Fitting a minibinder to an ASCH domain

The site on this ASCH domain-containing protein from Bifidobacterium poses two chemical problems at once. A helix presents alanine, cysteine and leucine, a nonpolar patch to be shielded from water, while the neighbouring strands and loops carry polar and charged groups that need partners if they are covered. A 79-residue minibinder has to accommodate both. All structures and effects on binding described here come from computation, not experiment.

Target sequence: MTAKMRDEFAFLIRDGKKHYEIRAESLDGAQAIRYVSAIDGRELGMYRIGKASRRGRDDDDALICLAAISPDDFHDLFPRPEEGGPSILWVAEILEPITVEQLMEEKR

Starting binder sequence: SNEAERLYNELTGNPNLSRDELDYYFDTAVKAFPSYMKQMDEVRKAGDGDAAAKLAELDFKKDQIQKLLRMAHEKQEAQ

Predicted starting complex, target first:
Amino acid sequence: MTAKMRDEFAFLIRDGKKHYEIRAESLDGAQAIRYVSAIDGRELGMYRIGKASRRGRDDDDALICLAAISPDDFHDLFPRPEEGGPSILWVAEILEPITVEQLMEEKR
Amino acid sequence: SNEAERLYNELTGNPNLSRDELDYYFDTAVKAFPSYMKQMDEVRKAGDGDAAAKLAELDFKKDQIQKLLRMAHEKQEAQ
Repeated sequence: MTAKMRDEFAFLIRDGKKHYEIRAESLDGAQAIRYVSAIDGRELGMYRIGKASRRGRDDDDALICLAAISPDDFHDLFPRPEEGGPSILWVAEILEPITVEQLMEEKR
Repeated sequence: SNEAERLYNELTGNPNLSRDELDYYFDTAVKAFPSYMKQMDEVRKAGDGDAAAKLAELDFKKDQIQKLLRMAHEKQEAQ
């Protein structure tokens, strides 16, 4: 799965400060995520992810803590449902960095 | 700090925690984390001569709370 991410959030992952992917798009069945810059599309890293689960968007204090981003950034990315945002968000643990070669080897 | 570490040790040392006990550890971390983020922002804004030392202590406490959060969350998901 390929996903756009803000550079500063990808730096949090690289630096061991962010450990969960949170997204409105379903992560069900995804085994890995490839991050590309939301600005210029360059590679920001590829990571194995844990089993995806769902949380209600109304559980925002928990989601903010899992996302490890500021509350303002969280609300900008995921508006409340009454503002047109999602009612459910997908959560998966970000695990070790991987390569395309490693992922292809495992799929054989 | 010491409280987060103590709670983490209780959480990891007891394989028989109930869902209510796991929820307690999770909620404790959730309540503490935003406060540390806000405090770090305030220290950055103040720009005092000891800002680097204050940020390092706050970041350490934040990381301890996040470690507690991760362990509680993963144990909840395993149930």

The binder uses its second and third helices. From helix 2, F26 rests on target R55 and A62, while V30, F33 and P34 gather around target C65. From helix 3, L69 covers target C65 and L66, D59 and D63 pair with target K17, and R70, H73 and E74 surround target Y20. Each variant is built on and compared with the template, the best design so far.

Introduced into the binder together, F33Y and Q76Y give a predicted affinity that is severely compromised. In the template, F33 lies against target C65 and A68, and Q76 grazes target R55. The variant cannot be placed reliably on the target. A hydroxyl pushed against a nonpolar patch could be costly, but the two replacements are not separated.

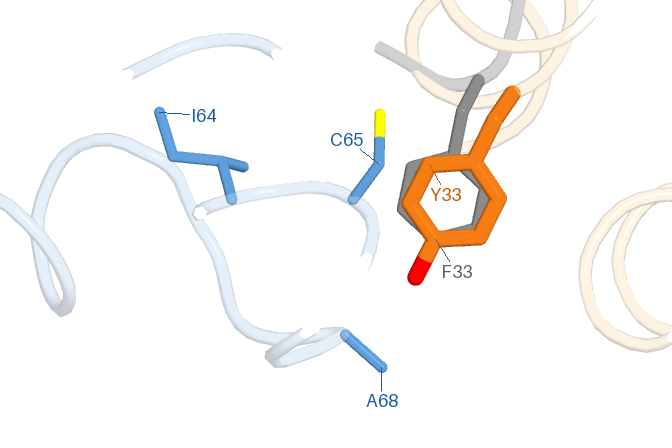
F33Y overlaid on the template's pose near target I64, C65 and A68, with the old side chain gray, the new one orange and target residues blue. Throughout, dashed lines are the polar contacts of just the one model drawn; the text counts only contacts that most of the models share.

For E77N, the computed verdict is neutral. The glutamate, late in helix 3, only brushes target S53, and the shorter asparagine finds no lasting partner. Binder Q66 also loses its hydrogen bond to the backbone of target K17, at no evident net cost. The template stays.

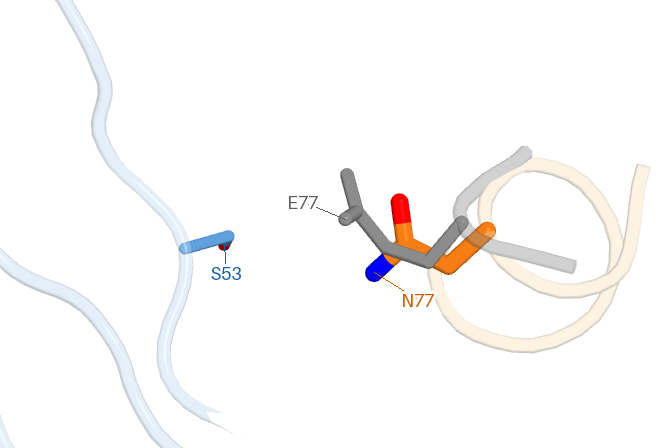
E77N beside target S53.

F33I against the template: much stronger predicted binding. The ring touched target C65 and A68, whereas isoleucine keeps only C65. Elsewhere, binder F26 reaches target L66, and binder R70 and H73 gain hydrogen bonds to target H19 and Y20, respectively. R70 gives up its salt bridge to target E93, and binder Q66 its bond to target K17. The smaller side chain may let both helices settle more favorably. F33I is carried forward.

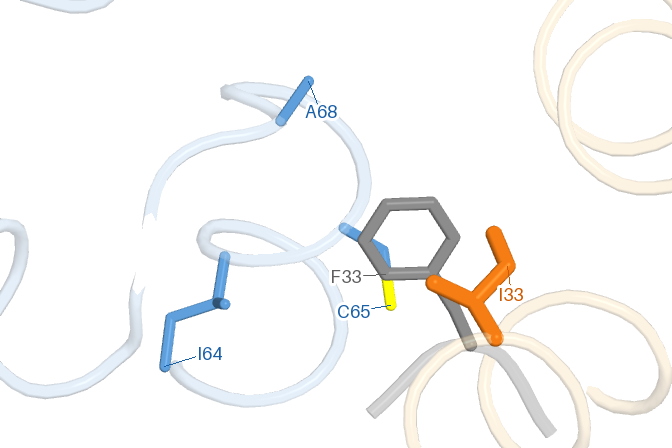
F33I with target I64, C65 and A68.

Consider I33V with R70P. Relative to the template, the modelled affinity is greatly lowered, and no dependable complex emerges. Valine trims the side chain that covers target C65, while proline removes the arginine lying on target H19 and Y20. Proline also lacks the amide hydrogen needed within a helix, which makes it the likelier culprit, though it is not tested alone.

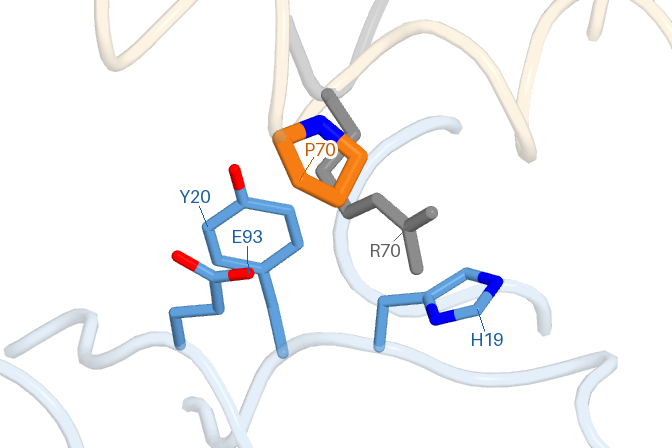
R70P with target H19, Y20 and E93.

In the E77M variant, predicted binding is preserved. Methionine lies against target S53, which the glutamate hardly reached, but this added contact brings no clear benefit, and the template keeps E77.

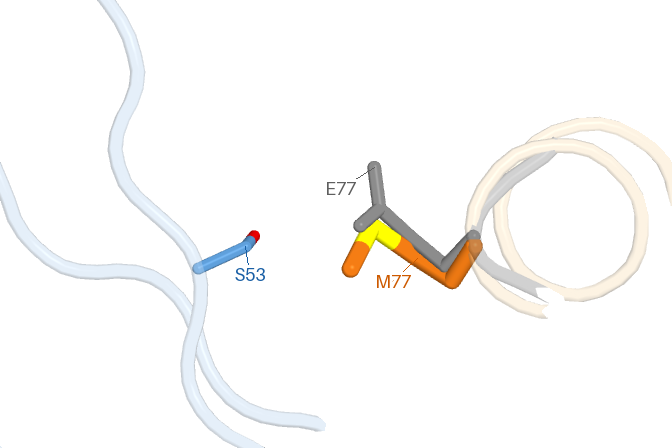
E77M beside target S53.

Introducing V30H leaves the expected affinity badly compromised. Binder V30 nestles among D61, A62 and C65 on the target helix. With histidine there is no trustworthy binding geometry, plausibly because a larger, polar ring cannot fit where the two helices meet.

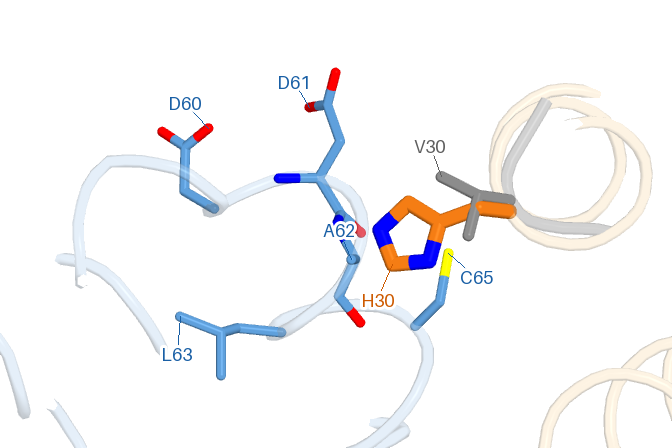
V30H overlaid on the template's pose near target D61, A62 and C65.

For V30L with L69M, the computed verdict is a large loss. Both original residues touch target C65, one from each binder helix, and the variant has no well-defined docking. Since both replacements remain hydrophobic, shape is probably the trouble, although either could be responsible.

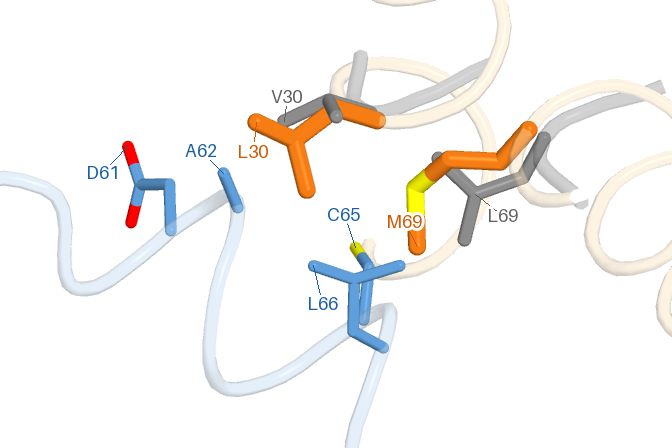
V30L and L69M overlaid on the template's pose near target D61, A62, C65 and L66.

Q66Y against the template: weaker predicted binding. The glutamine in helix 3 skims target C65 and A68, whereas tyrosine packs against C65 and hydrogen bonds to its backbone. Farther along, however, binder H73 leaves target L66, and binder E74 loses its bond to target Y20 and its packing on target E93. The ring seems to gain its local contact at the expense of the rest of the helix.

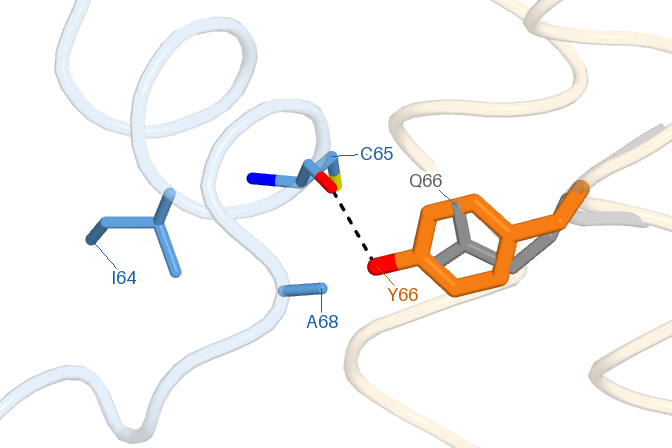
Q66Y with target I64, C65 and A68.

Consider I33L, R70L and H73Q together. The modelled affinity falls far below the template's, and the binder's placement becomes uncertain. R70 and H73 supplied packing and hydrogen bonds at target H19 and Y20. A leucine side chain cannot hydrogen bond, and glutamine offers no ring, while I33L changes the branching against target C65. Any of these may contribute.

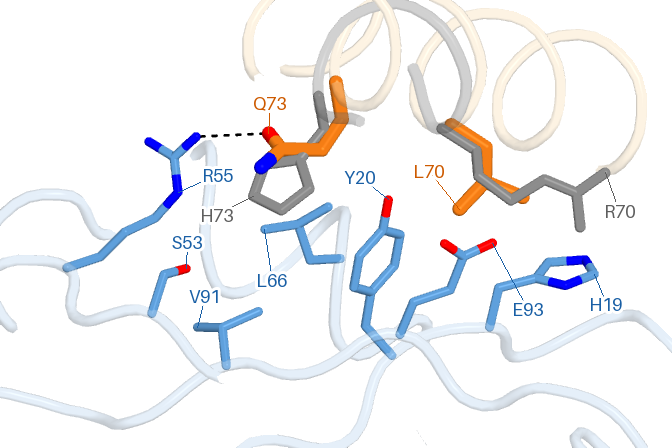
H73Q and R70L with target H19, Y20, L66 and E93.

In the variant carrying V30Y, M37V and E74M, predicted binding is sharply diminished. Tyrosine puts a bulky ring in the valine's place against the target helix, M37V shortens a side chain that just reaches target I69 and P71, and E74M removes the group that hydrogen bonds to target Y20. There is no reliable complex to inspect, so crowding at binder position 30 is only a suspicion.

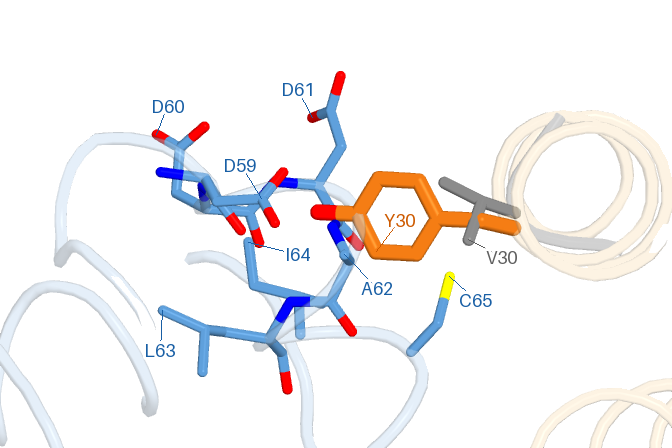
V30Y overlaid on the template's pose near target D61, A62 and C65.

Introduced alone, L69Y severely compromises the predicted affinity. The leucine sits on target C65 and L66, in the middle of the nonpolar patch, and the tyrosine variant finds no convincing way to dock. Presumably the space suits neither a long, rigid ring nor its hydroxyl.

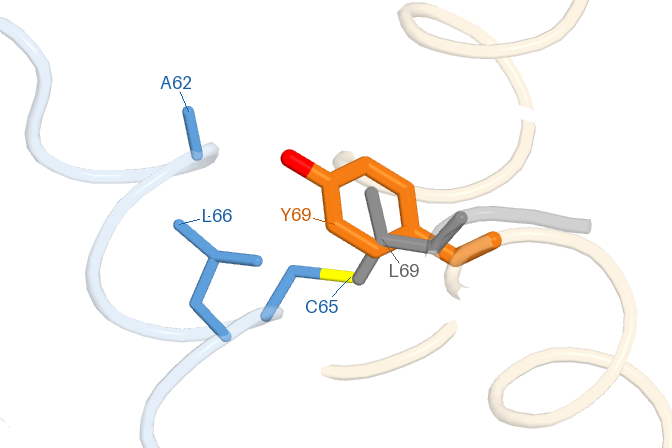
L69Y with target A62, C65 and L66.

For E74R, the computed verdict is a gain. The glutamate hydrogen bonded to target Y20 but held its negative charge close to target E93. Arginine forms a salt bridge with E93 instead. Turning repulsion into attraction apparently outweighs losing both that hydrogen bond and the contact of binder H73 with target L66. E74R joins the template.

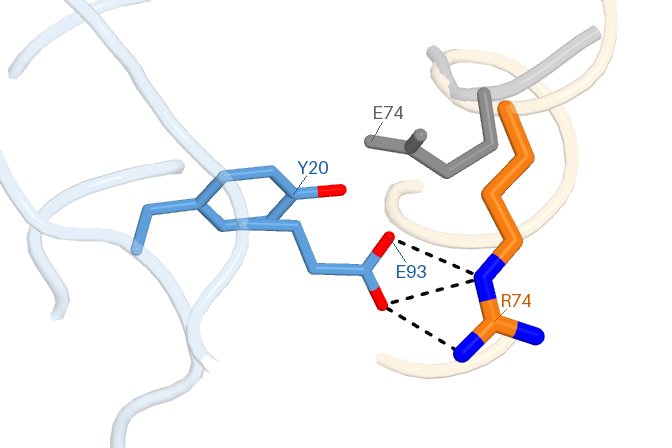
E74R with target Y20 and E93.

V30M against the template: far weaker predicted binding. Methionine still touches target D61 and A62 but loses the valine's contact with C65. Taken with the histidine, leucine and tyrosine variants, this suggests that the position needs a compact shape, and that hydrophobicity alone is not enough.

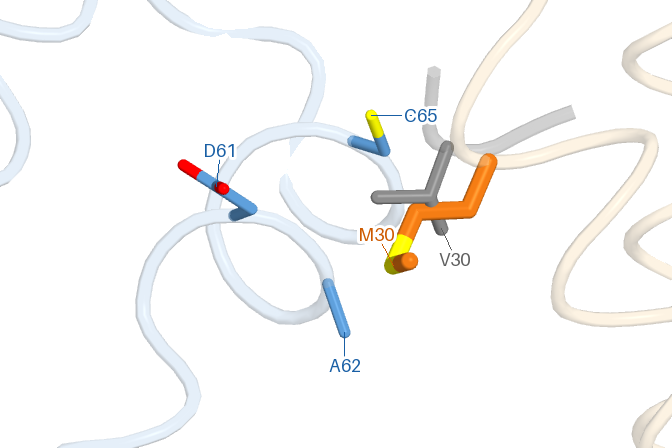
V30M with target D61, A62 and C65.

Consider I33L, L69F and R70P. The expected affinity is greatly lowered, with no credible bound arrangement. The replacements alter two side chains covering target C65 and remove the arginine from target H19 and Y20. Both an aromatic ring at binder position 69 and proline in helix 3 echo earlier losses, but their shares here are unknown.

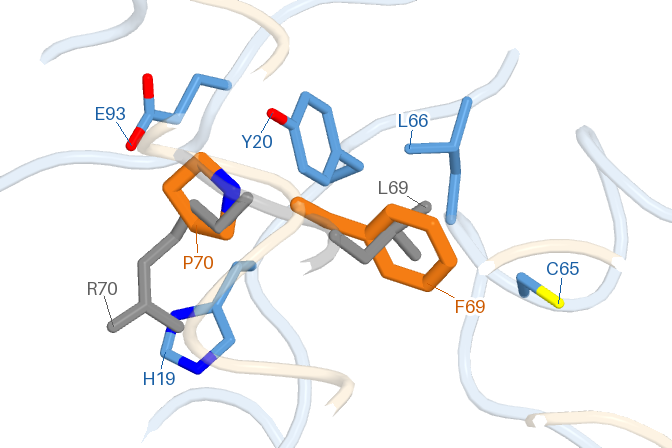
R70P and L69F with target H19, Y20, C65 and L66.

In the variant combining I65Y and E77M, predicted binding is enhanced. Binder position 65 makes no persistent target contact before or after. Where E77 brushed target S53, methionine now lies across both K51 and S53, perhaps using the lysine's hydrocarbon stem. Because E77M alone was neutral on an earlier template, the gain could reflect an indirect effect of Y65, the presence of R74, or the combination. Both replacements are kept.

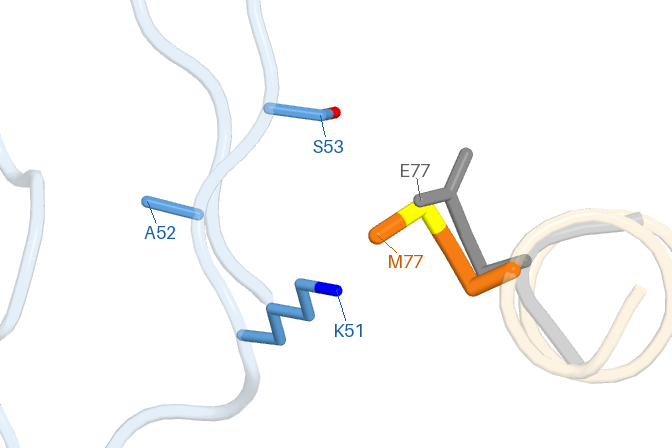
E77M with target K51, A52 and S53.

Introduced together, P34L, H73R and Q76M improve the predicted affinity. Leucine retains the proline's contact with target C65, adds target D61, and may make helix 2 more regular. Arginine still rests on target Y20 but trades the histidine's hydrogen bond there for bonds to target S53 and the backbone of V91, as its longer reach allows. Binder position 76 has no stable target contact in either form. No single replacement can be credited, and all three enter the template.

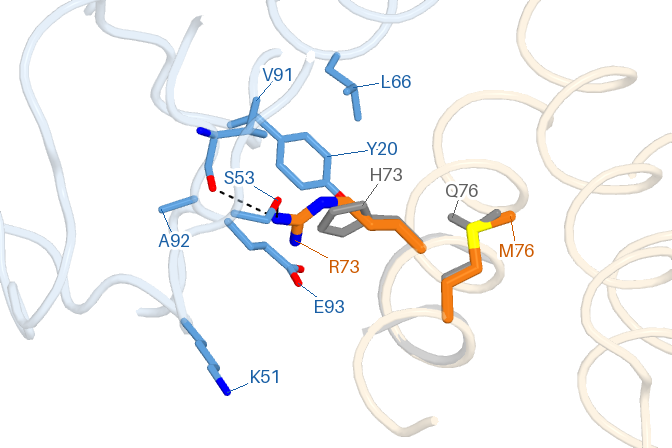
H73R and Q76M with target Y20, S53 and V91.

For L34F with R74M, the computed verdict is a large loss. Phenylalanine keeps target D61 but leaves C65 for I64 and P71, while the uncharged methionine forfeits the salt bridge to target E93. Binder R73 also loses its bond to target V91, and binder M77 loses target K51. Altered packing and the missing charge pair may both matter.

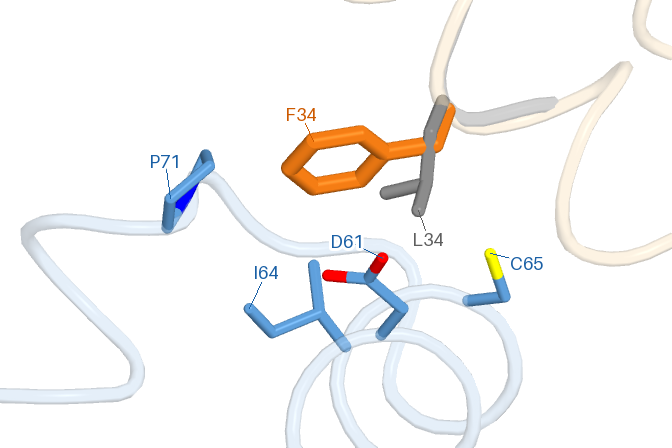
L34F with target D61, I64, C65 and P71.

The best design overall therefore carries F33I, P34L, I65Y, H73R, E74R, Q76M and E77M. Its interface is modelled with confidence, and it is predicted to bind far better than the start.

Final binder sequence: SNEAERLYNELTGNPNLSRDELDYYFDTAVKAILSYMKQMDEVRKAGDGDAAAKLAELDFKKDQYQKLLRMARRKMMAQ

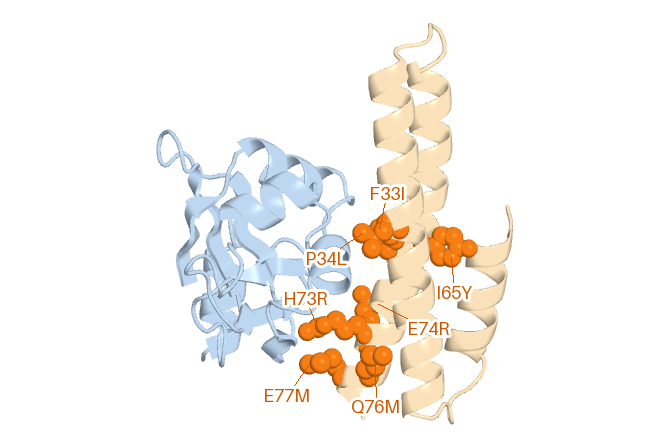
The final complex, with the target pale blue, the binder pale orange and side chains that differ from the start as orange spheres.

For this target, the predictions favor closely fitted aliphatic side chains around its C65: a compact valine at binder position 30, isoleucine at 33, and leucines at 34 and 69, flanked by binder F26 and M37. On the polar side they favor complementary partners, with binder D59 and D63 at target K17, R70 at target H19 and Y20, R73 reaching target S53 and the V91 backbone, and R74 opposite target E93. Binder M77 covers the edge at target K51 and S53, although it, like L34 and R73, shows a gain only alongside other replacements. The predictions disfavor larger residues at binder position 30, aromatic rings at 33, 66 and 69, and a negative charge facing target E93. On the less certain evidence of combined replacements, they also argue against phenylalanine at binder position 34 and proline at 70.